# Editing a minibinder against a PadR family protein

The target was the transcription regulator PadR N-terminal domain-containing protein from Streptococcus suis.

Target sequence: MPKQRILPHIILGIMGASGQMVTGKQITDYVQRDLGEFWQVAHSQVYPELKRMTKEELITCHAVPGNEKEKQYAMTATGRQILDEWLSIPNEETPQQRDLFSIKMFFYP

Starting minibinder sequence: SRREMREVYDEIGRRLDEMIEIAKEISPALAEHVENFRGYMGRDKKRALEAYRNARSEEELRKLRKELRKLRRFARRTRKLKKRLERRRERLRQ

In silico complex, binder last:
């Protein structure tokens, strides 16, 4: 269950905002470029999390045609439900190291 | 100082109020997210100003000055958030 892990929710949010399958590189680029001011995530944390989320069936993993070393990912219905629940939770803490109030603003439709 | 802390909270509050109006044009869920946080910031302002009034030691004052620095950084981030909301609103109007 990813309720206490913040990174899985952000990854799901990026997938929701994209509307299509995304690669691990696209996820790390989004985190660094768009979210880095609000939360710094070590590049090395993303791929282990993608592996866990695939095992937990929150996302599906697919080969990228023509590039066997690169994978792309899609959100499952379970992943969508977890994202929507997370977005519904109010943020009631002054932003510190992790500015979740600001990050969530990127993911509302 | 206590005055400086009040001023930063007030700046954030004014900006969040503006952001709420923009968010209402984008989606009700986004507006609610900002509205809930605006309410929290009002309560947090009261907590912080009371802590300043009651501070008795240099250690307590150092902690409050550290809070103020963090609050100023957040205030700068809200400027970027507002600009992003304005761009989303413009895209919807097209």
């Amino acid at each position: 269950m990813p309720k206490q892990r913040i990174l899985p929710h952000i990854i799901l949010g990026i997938m929701g905002a994209s509307g299509q399958m995304v690669t691990g590189k696209q996820i790390t680029d989004y985190v660094q470029r768009d979210l880095g001011e609000f939360w710094q995530v070590a590049h090395s944390q993303v791929y282990p999390e993608l592996k866990r989320m695939t095992k937990e069936e929150l996302i599906t993993c697919h080969a990228v045609p023509g590039n066997e070393k690169e994978k792309q990912y899609a959100m499952t219905a379970t992943g969508r439900q977890i994202l929507d629940e997370w977005l519904s939770i109010p943020n009631e803490e002054t932003p510190q190291q992790r500015d979740l109030f600001s990050i969530k603003m990127f993911f509302y439709p | 100082s206590r005055r400086e802390m009040r001023e930063v909270y007030d700046e954030i509050g004014r900006r969040l109020d503006e952001m709420i109006e923009i968010a209402k044009e984008i989606s009700p869920a986004l507006a609610e997210h900002v509205e809930n946080f605006r309410g929290y910031m009002g309560r947090d302002k009261k907590r912080a100003l009371e802590a300043y009034r009651n501070a008795r030691s240099e250690e307590e004052l150092r902690k409050l000055r550290k809070e103020l620095r963090k609050l100023r950084r957040f205030a700068r981030r809200t400027r970027k958030l507002k600009k992003r909301l304005e761009r989303r609103r413009e895209r919807l109007r097209q």

All structures and effects on binding described here were computed rather than measured.

## Candidate 1: K70N

K70, in the binder's third helix, had no consistent contact with the target. The binder was modified through K70N, and its predicted affinity rose.

N70 only grazed target P95 and Q96, too little contact to explain the gain. The edit was carried forward, making this candidate the parent, the best design so far and the basis for further edits.

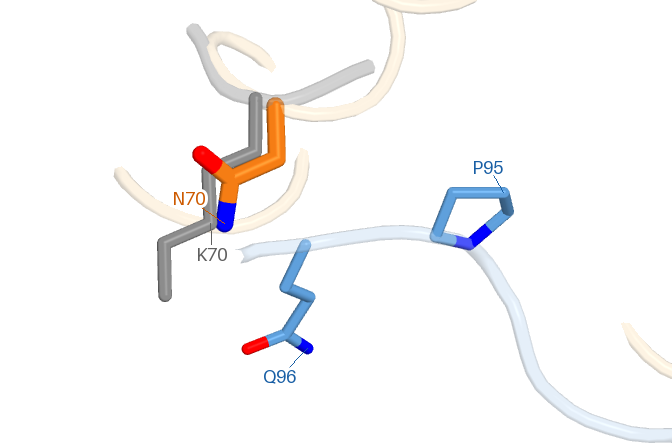
K70N is shown with target P95 and Q96, with the old side chain in gray, the new one in orange and target residues in blue. In every panel, a dashed line is a polar contact in that particular model; the description keeps to bonds found in a majority of the models.

## Candidate 2: L81K

Binder L81, also in helix 3, rested against target F38, S102 and M105. Predicted engagement of the target by the L81K variant waned sharply, and the parent stood.

K81 hydrogen-bonded to target S102 and lay against M105 and F106, but left F38. Binder Y40 also lost contacts with target E92 and T94. A likely cost was placing a charge among nonpolar groups without a salt bridge to compensate.

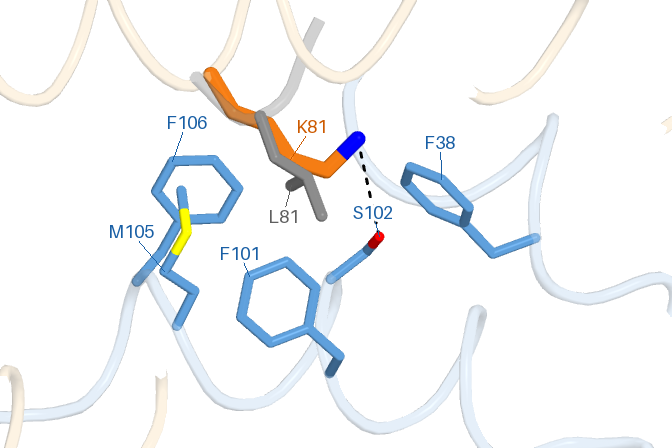
L81K is shown with target F38, S102, M105 and F106.

## Candidate 3: I26V/R43Y/L71K/R77K

Binder I26 and L71 only brushed target P109 and T94, respectively. Binder R43 formed a salt bridge with target E92, while binder R77 paired with target D99 and leaned on E37 and F38. The modelled interaction suffered badly with these edits, which were dropped.

No reliable pose emerged. Disturbing the arginine salt bridges was a plausible cause, but no single edit could be blamed.

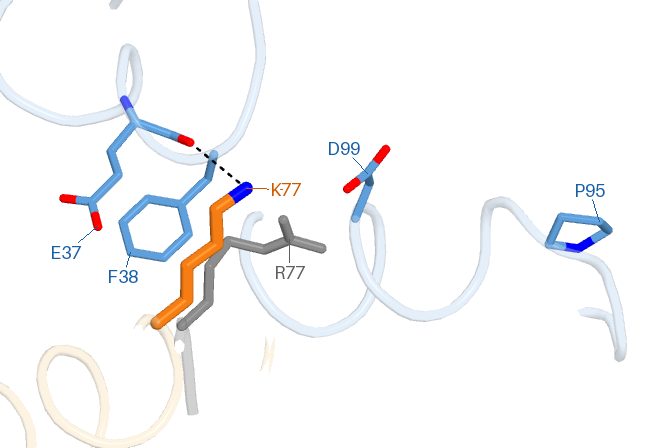
R77K is shown with target E37, F38, P95 and D99.

## Candidate 4: H33E

H33, in binder helix 2, nestled against target F101, K104 and Y108, hydrogen-bonding to Y108 and the F101 backbone. With H33E in place, the binder was predicted to fall far short of the parent, so histidine stayed.

The variant could not be placed on the target with confidence. Glutamate lacks a ring and, when charged, cannot donate a hydrogen bond, so it probably could not reproduce histidine's fit, even with target K104 nearby.

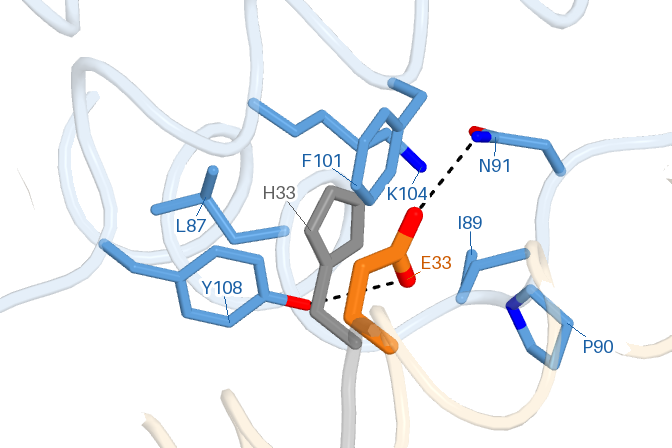
H33E is shown with target residues including N91, F101, K104 and Y108.

## Candidate 5: L81R/R84Y

In helix 3, binder L81 touched target F38, S102 and M105, and binder R84 touched target F106. When the L81R/R84Y variant was assessed, its predicted binding was stronger than the parent's, and it became the new parent.

R81 kept leucine's contacts while adding a salt bridge to target D99 and a hydrogen bond to S102. Y84 lay against target M105 and F106 and hydrogen-bonded to the M105 backbone. Elsewhere, binder S27 gained a hydrogen bond to the target P109 backbone.

Unlike lysine, arginine at 81 both retained target F38 and reached an acidic partner, which may explain why its charge was accommodated. The credit nevertheless belonged to the pair of edits.

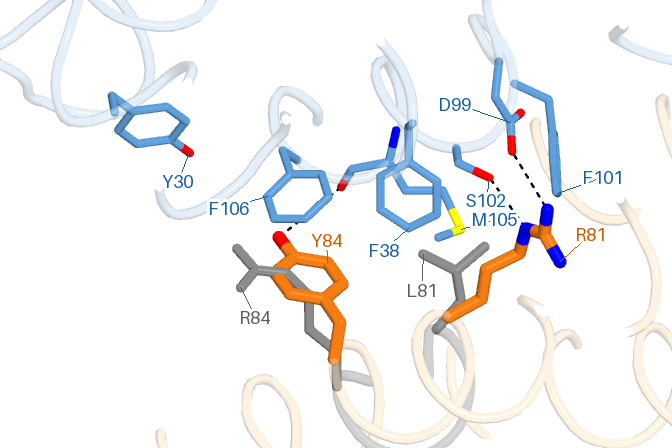
L81R/R84Y is shown with target F38, D99, S102, M105 and F106.

## Candidate 6: S27G/R43Q/L71M/F74M

The binder's loop residue S27 bonded to the target P109 backbone, and binder R43 paired with target E92. In helix 3, L71 skimmed target T94, while F74 covered target P95, D99 and F101. These edits modified the binder, and its computed affinity fell steeply. None was kept.

The binding mode was left uncertain. Removing a hydroxyl, a charge and an aromatic ring together may have loosened several parts of the interface at once.

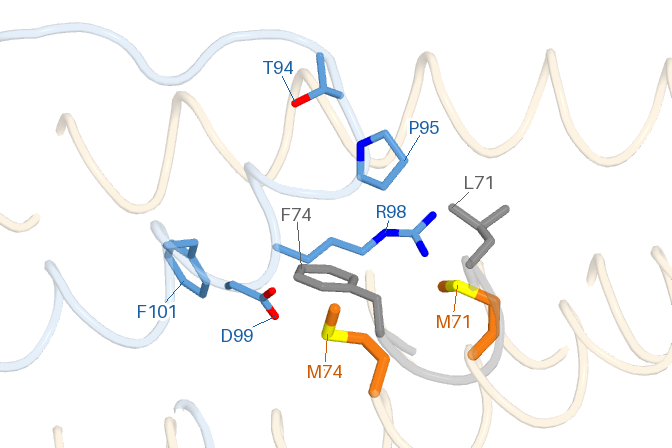
L71M/F74M is shown with target T94, P95, D99 and F101.

## Candidate 7: V34I

Binder V34, in helix 2, sat against target F101. Predicted engagement by the V34I variant persisted about unchanged, and the parent was retained.

I34 still touched target F101, so the extra carbon seemed to fit without finding a new partner. Binder K80 lost its salt bridge to target E37 with no evident net cost.

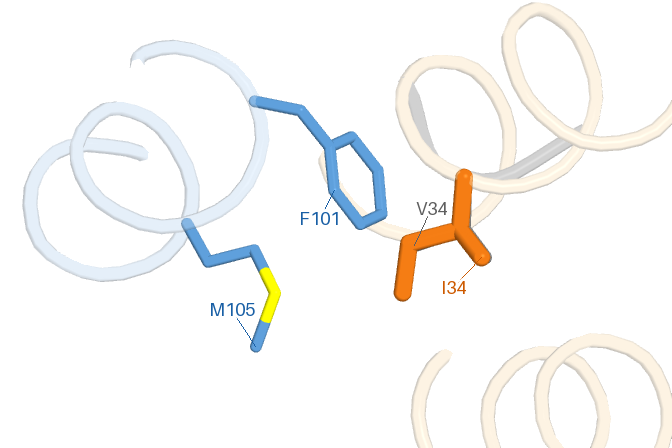
V34I is shown with target F101 and M105.

## Candidate 8: M5L/R6E/L30I/V34I

M5 and R6, in binder helix 1, made no lasting target contact. In helix 2, L30 touched target M105 and Y108, and V34 touched target F101. The predicted interaction benefited from the combination, and all four edits passed into the parent.

L5 and E6 stayed out of the interface. I30 kept target Y108 but gave up M105, which binder I34 now reached alongside target F101. Binder K80 exchanged its salt bridge with target E37 for a hydrogen bond to the target R33 backbone. Since V34I alone had made little difference, the gain apparently required at least one other edit, though the contacts did not reveal which.

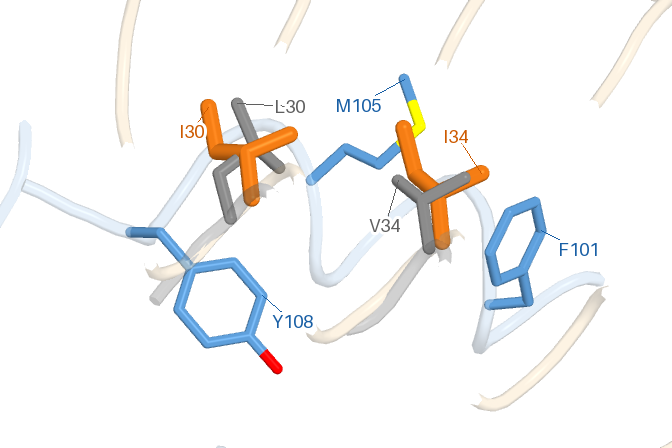
L30I/V34I is shown with target F101, M105 and Y108.

## Candidate 9: H33F

Binder H33 still lay among target F101, K104 and Y108, with its hydrogen bonds intact. With H33F in place, the binder was expected to underperform the parent by a wide margin, and the edit was discarded.

No dependable complex was obtained. Phenylalanine offers a ring, but a larger one without hydrogen-bonding atoms. Together with H33E, this suggested that the site needed histidine's combination of compact shape and polar nitrogens.

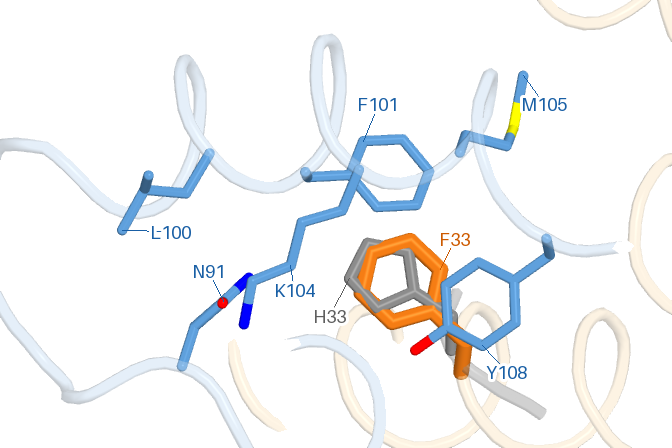
H33F is shown with target F101, K104, M105 and Y108.

## Candidate 10: L16R/I30V/R81Q/Y84H

Binder L16, in helix 1, touched target F101, and binder I30 touched target Y108. Binder R81 bonded to target D99 and S102, while binder Y84 covered target M105 and F106. This variant's modelled binding was much weaker than that of the parent, which stayed in place.

R16 lost steady contact with the target, whereas V30 still met target Y108. Q81 remained against target F38, S102 and M105 but lacked the D99 salt bridge, and H84 kept only target F106. Reduced nonpolar contact and the missing charge pair could both have contributed.

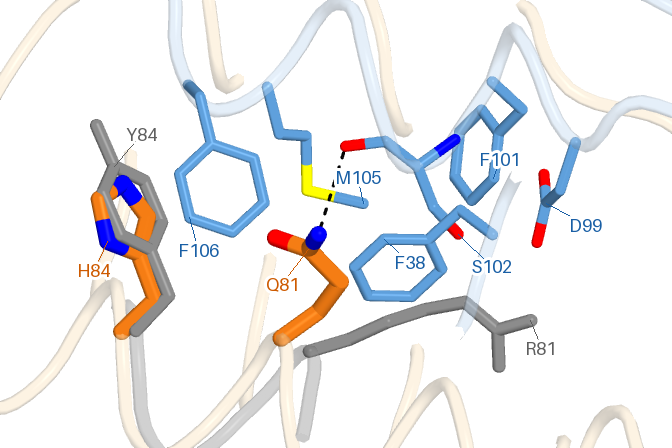
R81Q/Y84H is shown with target F38, D99, S102, M105 and F106.

## Candidate 11: I30L/H33F

Binder I30 and H33 both touched target Y108, with the histidine also contacting target F101 and K104. Modifying the binder through I30L/H33F lowered its predicted affinity greatly, and the parent was unchanged.

The pose was too uncertain to interpret. H33F alone had done the same to this parent, so it was the likely cause, and restoring leucine at 30 offered no rescue.

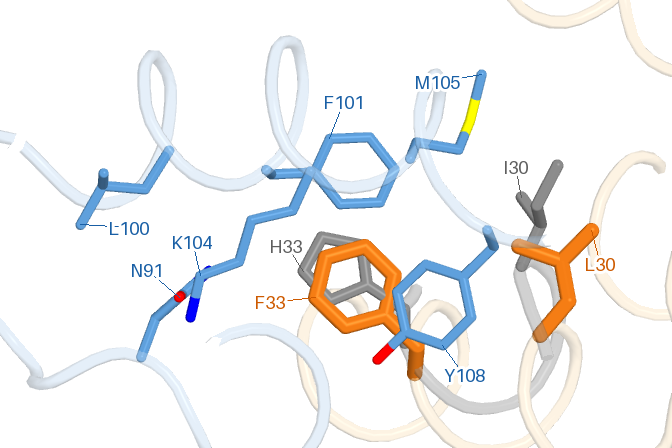
I30L/H33F is shown with target F101, K104, M105 and Y108.

## Candidate 12: F37Y

Binder F37, in helix 2, lay against target N91, P95 and F101. Predicted engagement of the target by the F37Y variant intensified, and it became the parent.

Y37 kept target N91 and F101 and hydrogen-bonded to the E93 backbone. Binder M41 picked up target P95 and binder R47 bonded to target T94, although some contacts elsewhere lapsed, including that between binder I34 and target M105. Tyrosine probably suited this spot because its ring preserved nonpolar contact while its hydroxyl reached the backbone of the target's loop.

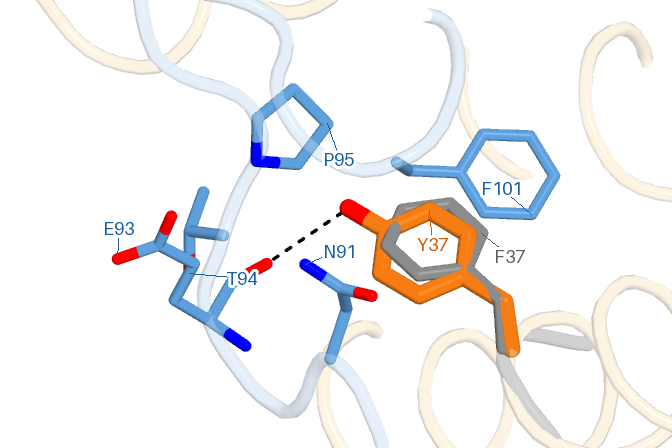
F37Y is shown with target N91, E93, P95 and F101.

## Candidate 13: S27H/A29F/E67L/R73S

Binder S27 bonded to the target P109 backbone, and nearby A29 touched target Y108. In binder helix 3, E67 grazed target T94 and R73 leaned on target Q97. The computed interaction suffered, and the edits were set aside.

H27 and F29 both settled against target P109, giving up the hydrogen bond and position 29's contact with target Y108. L67 remained marginal, and S73 no longer reached target Q97. Binder R77 also lost its hydrogen bonds to the target backbone. The new contacts apparently did not repay these losses.

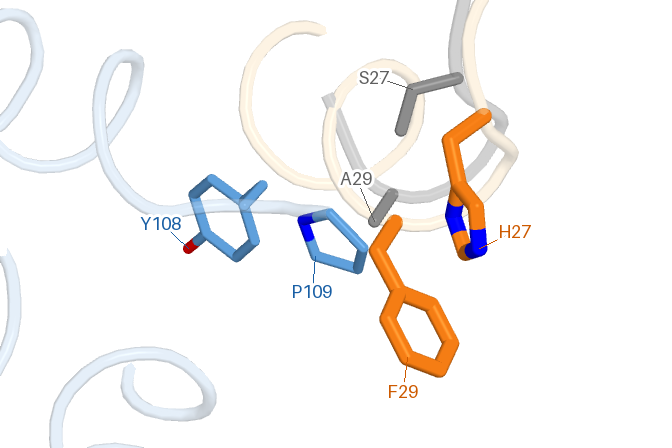
S27H/A29F is shown with target Y108 and P109.

## Candidate 14: R47V/Y84V

Binder R47, in helix 2, hydrogen-bonded to target T94. Binder Y84 covered target M105 and F106 and, in this parent, bonded to the F106 backbone. With R47V/Y84V in place, the binder was predicted to trail far behind the parent, and neither edit was kept.

V47 made no stable contact, and V84 touched only target F106. Valine is short, has no polar tip and is a relatively poor helix former, any of which might have mattered at either position.

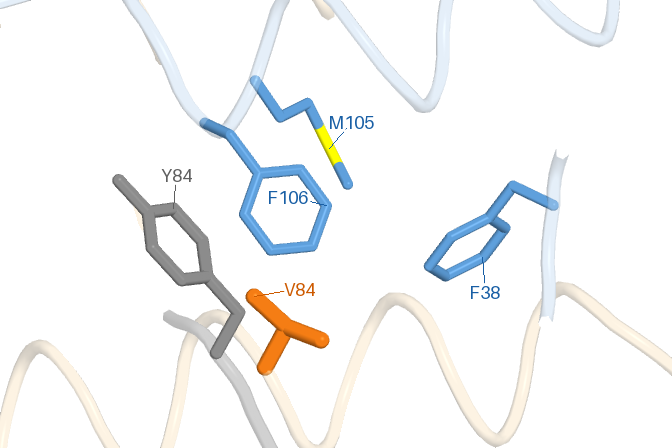
Y84V is shown with target F38, M105 and F106.

## Candidate 15: R77W

Binder R77 lay along target E37 and F38, formed a salt bridge with D99, and bonded to the E37 and Q97 backbones. On assessment, the R77W variant's predicted binding was far weaker than the parent's, so arginine stayed.

W77 merely rested on target E37. This single edit suggested that a bulky neutral ring could not replace arginine's reach, charge and hydrogen bonding, which had linked separate stretches of the target.

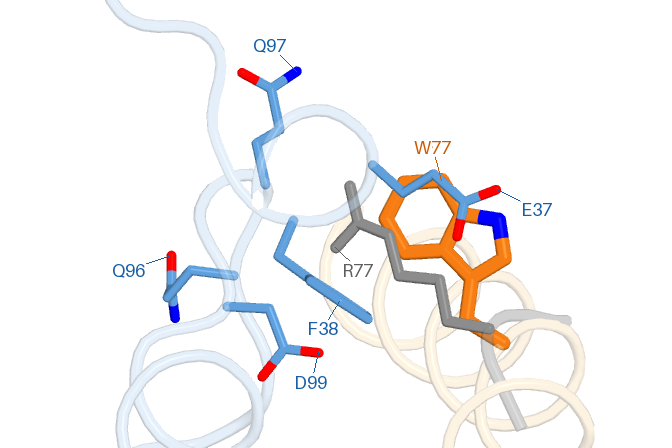
R77W is shown with target E37, F38, Q97 and D99.

## Candidate 16: I30L

Binder I30 sat against target Y108. Through I30L the binder regained its starting residue, and its predicted affinity held about steady. The parent kept isoleucine.

L30 touched target M105 as well as Y108, with no clear benefit. Either aliphatic side chain seemed adequate here.

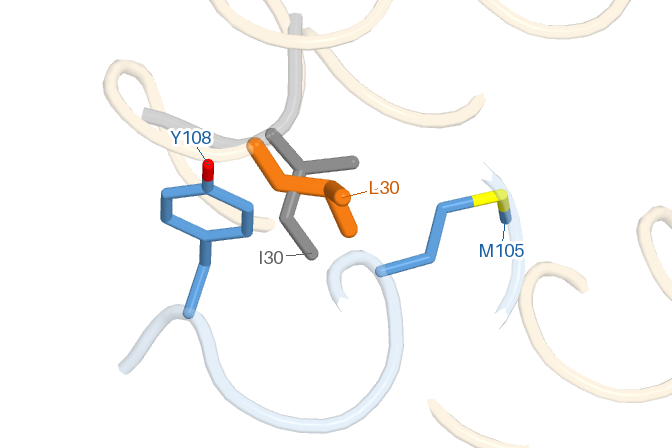
I30L is shown with target M105 and Y108.

## Candidate 17: Y9L/R43H/L71A/L85D

Binder Y9, in helix 1, brushed target T94, and binder R43 paired with target E92. In helix 3, L71 and L85 touched target P95 and M105, respectively. Modelled engagement by this variant waned severely, and the parent was retained.

No trustworthy pose was found. Putting a carboxylate beside target M105, disrupting the E92 pairing and shortening the side chain near P95 were all possible causes that could not be separated.

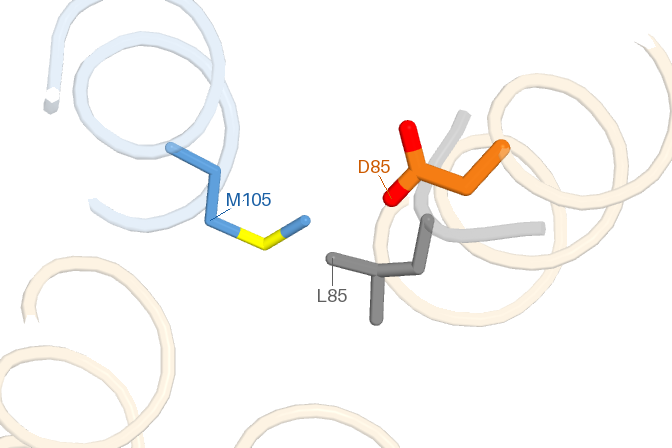
L85D is shown with target M105, with the variant superimposed on the parent's pose.

## The resulting design and what the target wanted

Candidate 12 was the best overall, with a confidently modelled interface and far better predicted binding than the starting design. It carried M5L/R6E/L30I/V34I/F37Y/K70N/L81R/R84Y.

Final sequence: SRRELEEVYDEIGRRLDEMIEIAKEISPAIAEHIENYRGYMGRDKKRALEAYRNARSEEELRKLRKELRNLRRFARRTRKRKKYLERRRERLRQ

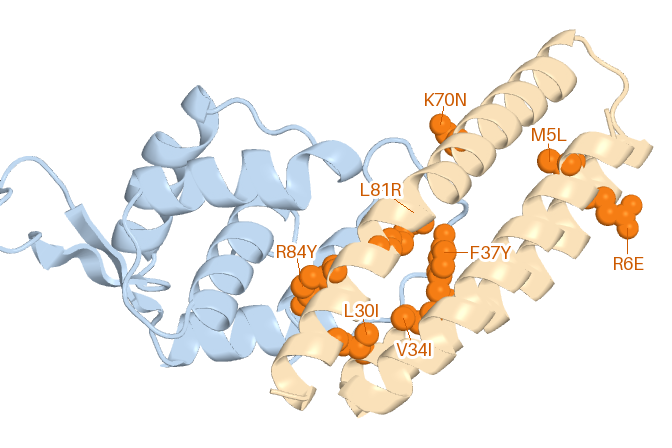
The whole final complex is shown with the target in pale blue, the binder in pale orange and side chains that differ from the start as orange spheres.

The predictions favored nonpolar cover for target F101, M105, F106 and Y108. The binder supplied it through L16, M19, F74, Y84 and L85, with leucine or isoleucine at 30 and valine or isoleucine at 34.

Within and around that cover, they favored side chains that combined close contact with polar bonds. Single edits gave the clearest support to histidine at binder position 33, tyrosine at 37 and arginine at 77, and also favored asparagine over lysine at 70 for unclear reasons. Binder R81 and Y84 were supported as a pair, with R81 joining R77 at target D99. Binder S27, R43 and R47 made polar contacts with the target's loops, but were changed only alongside other residues, so their individual value remained uncertain.

The predictions argued against glutamate or phenylalanine at binder position 33, tryptophan at 77 and lysine at 81. More tentatively, they discouraged smaller side chains at 84 and charges that faced the target's nonpolar surface without a partner, as at 16 or 85.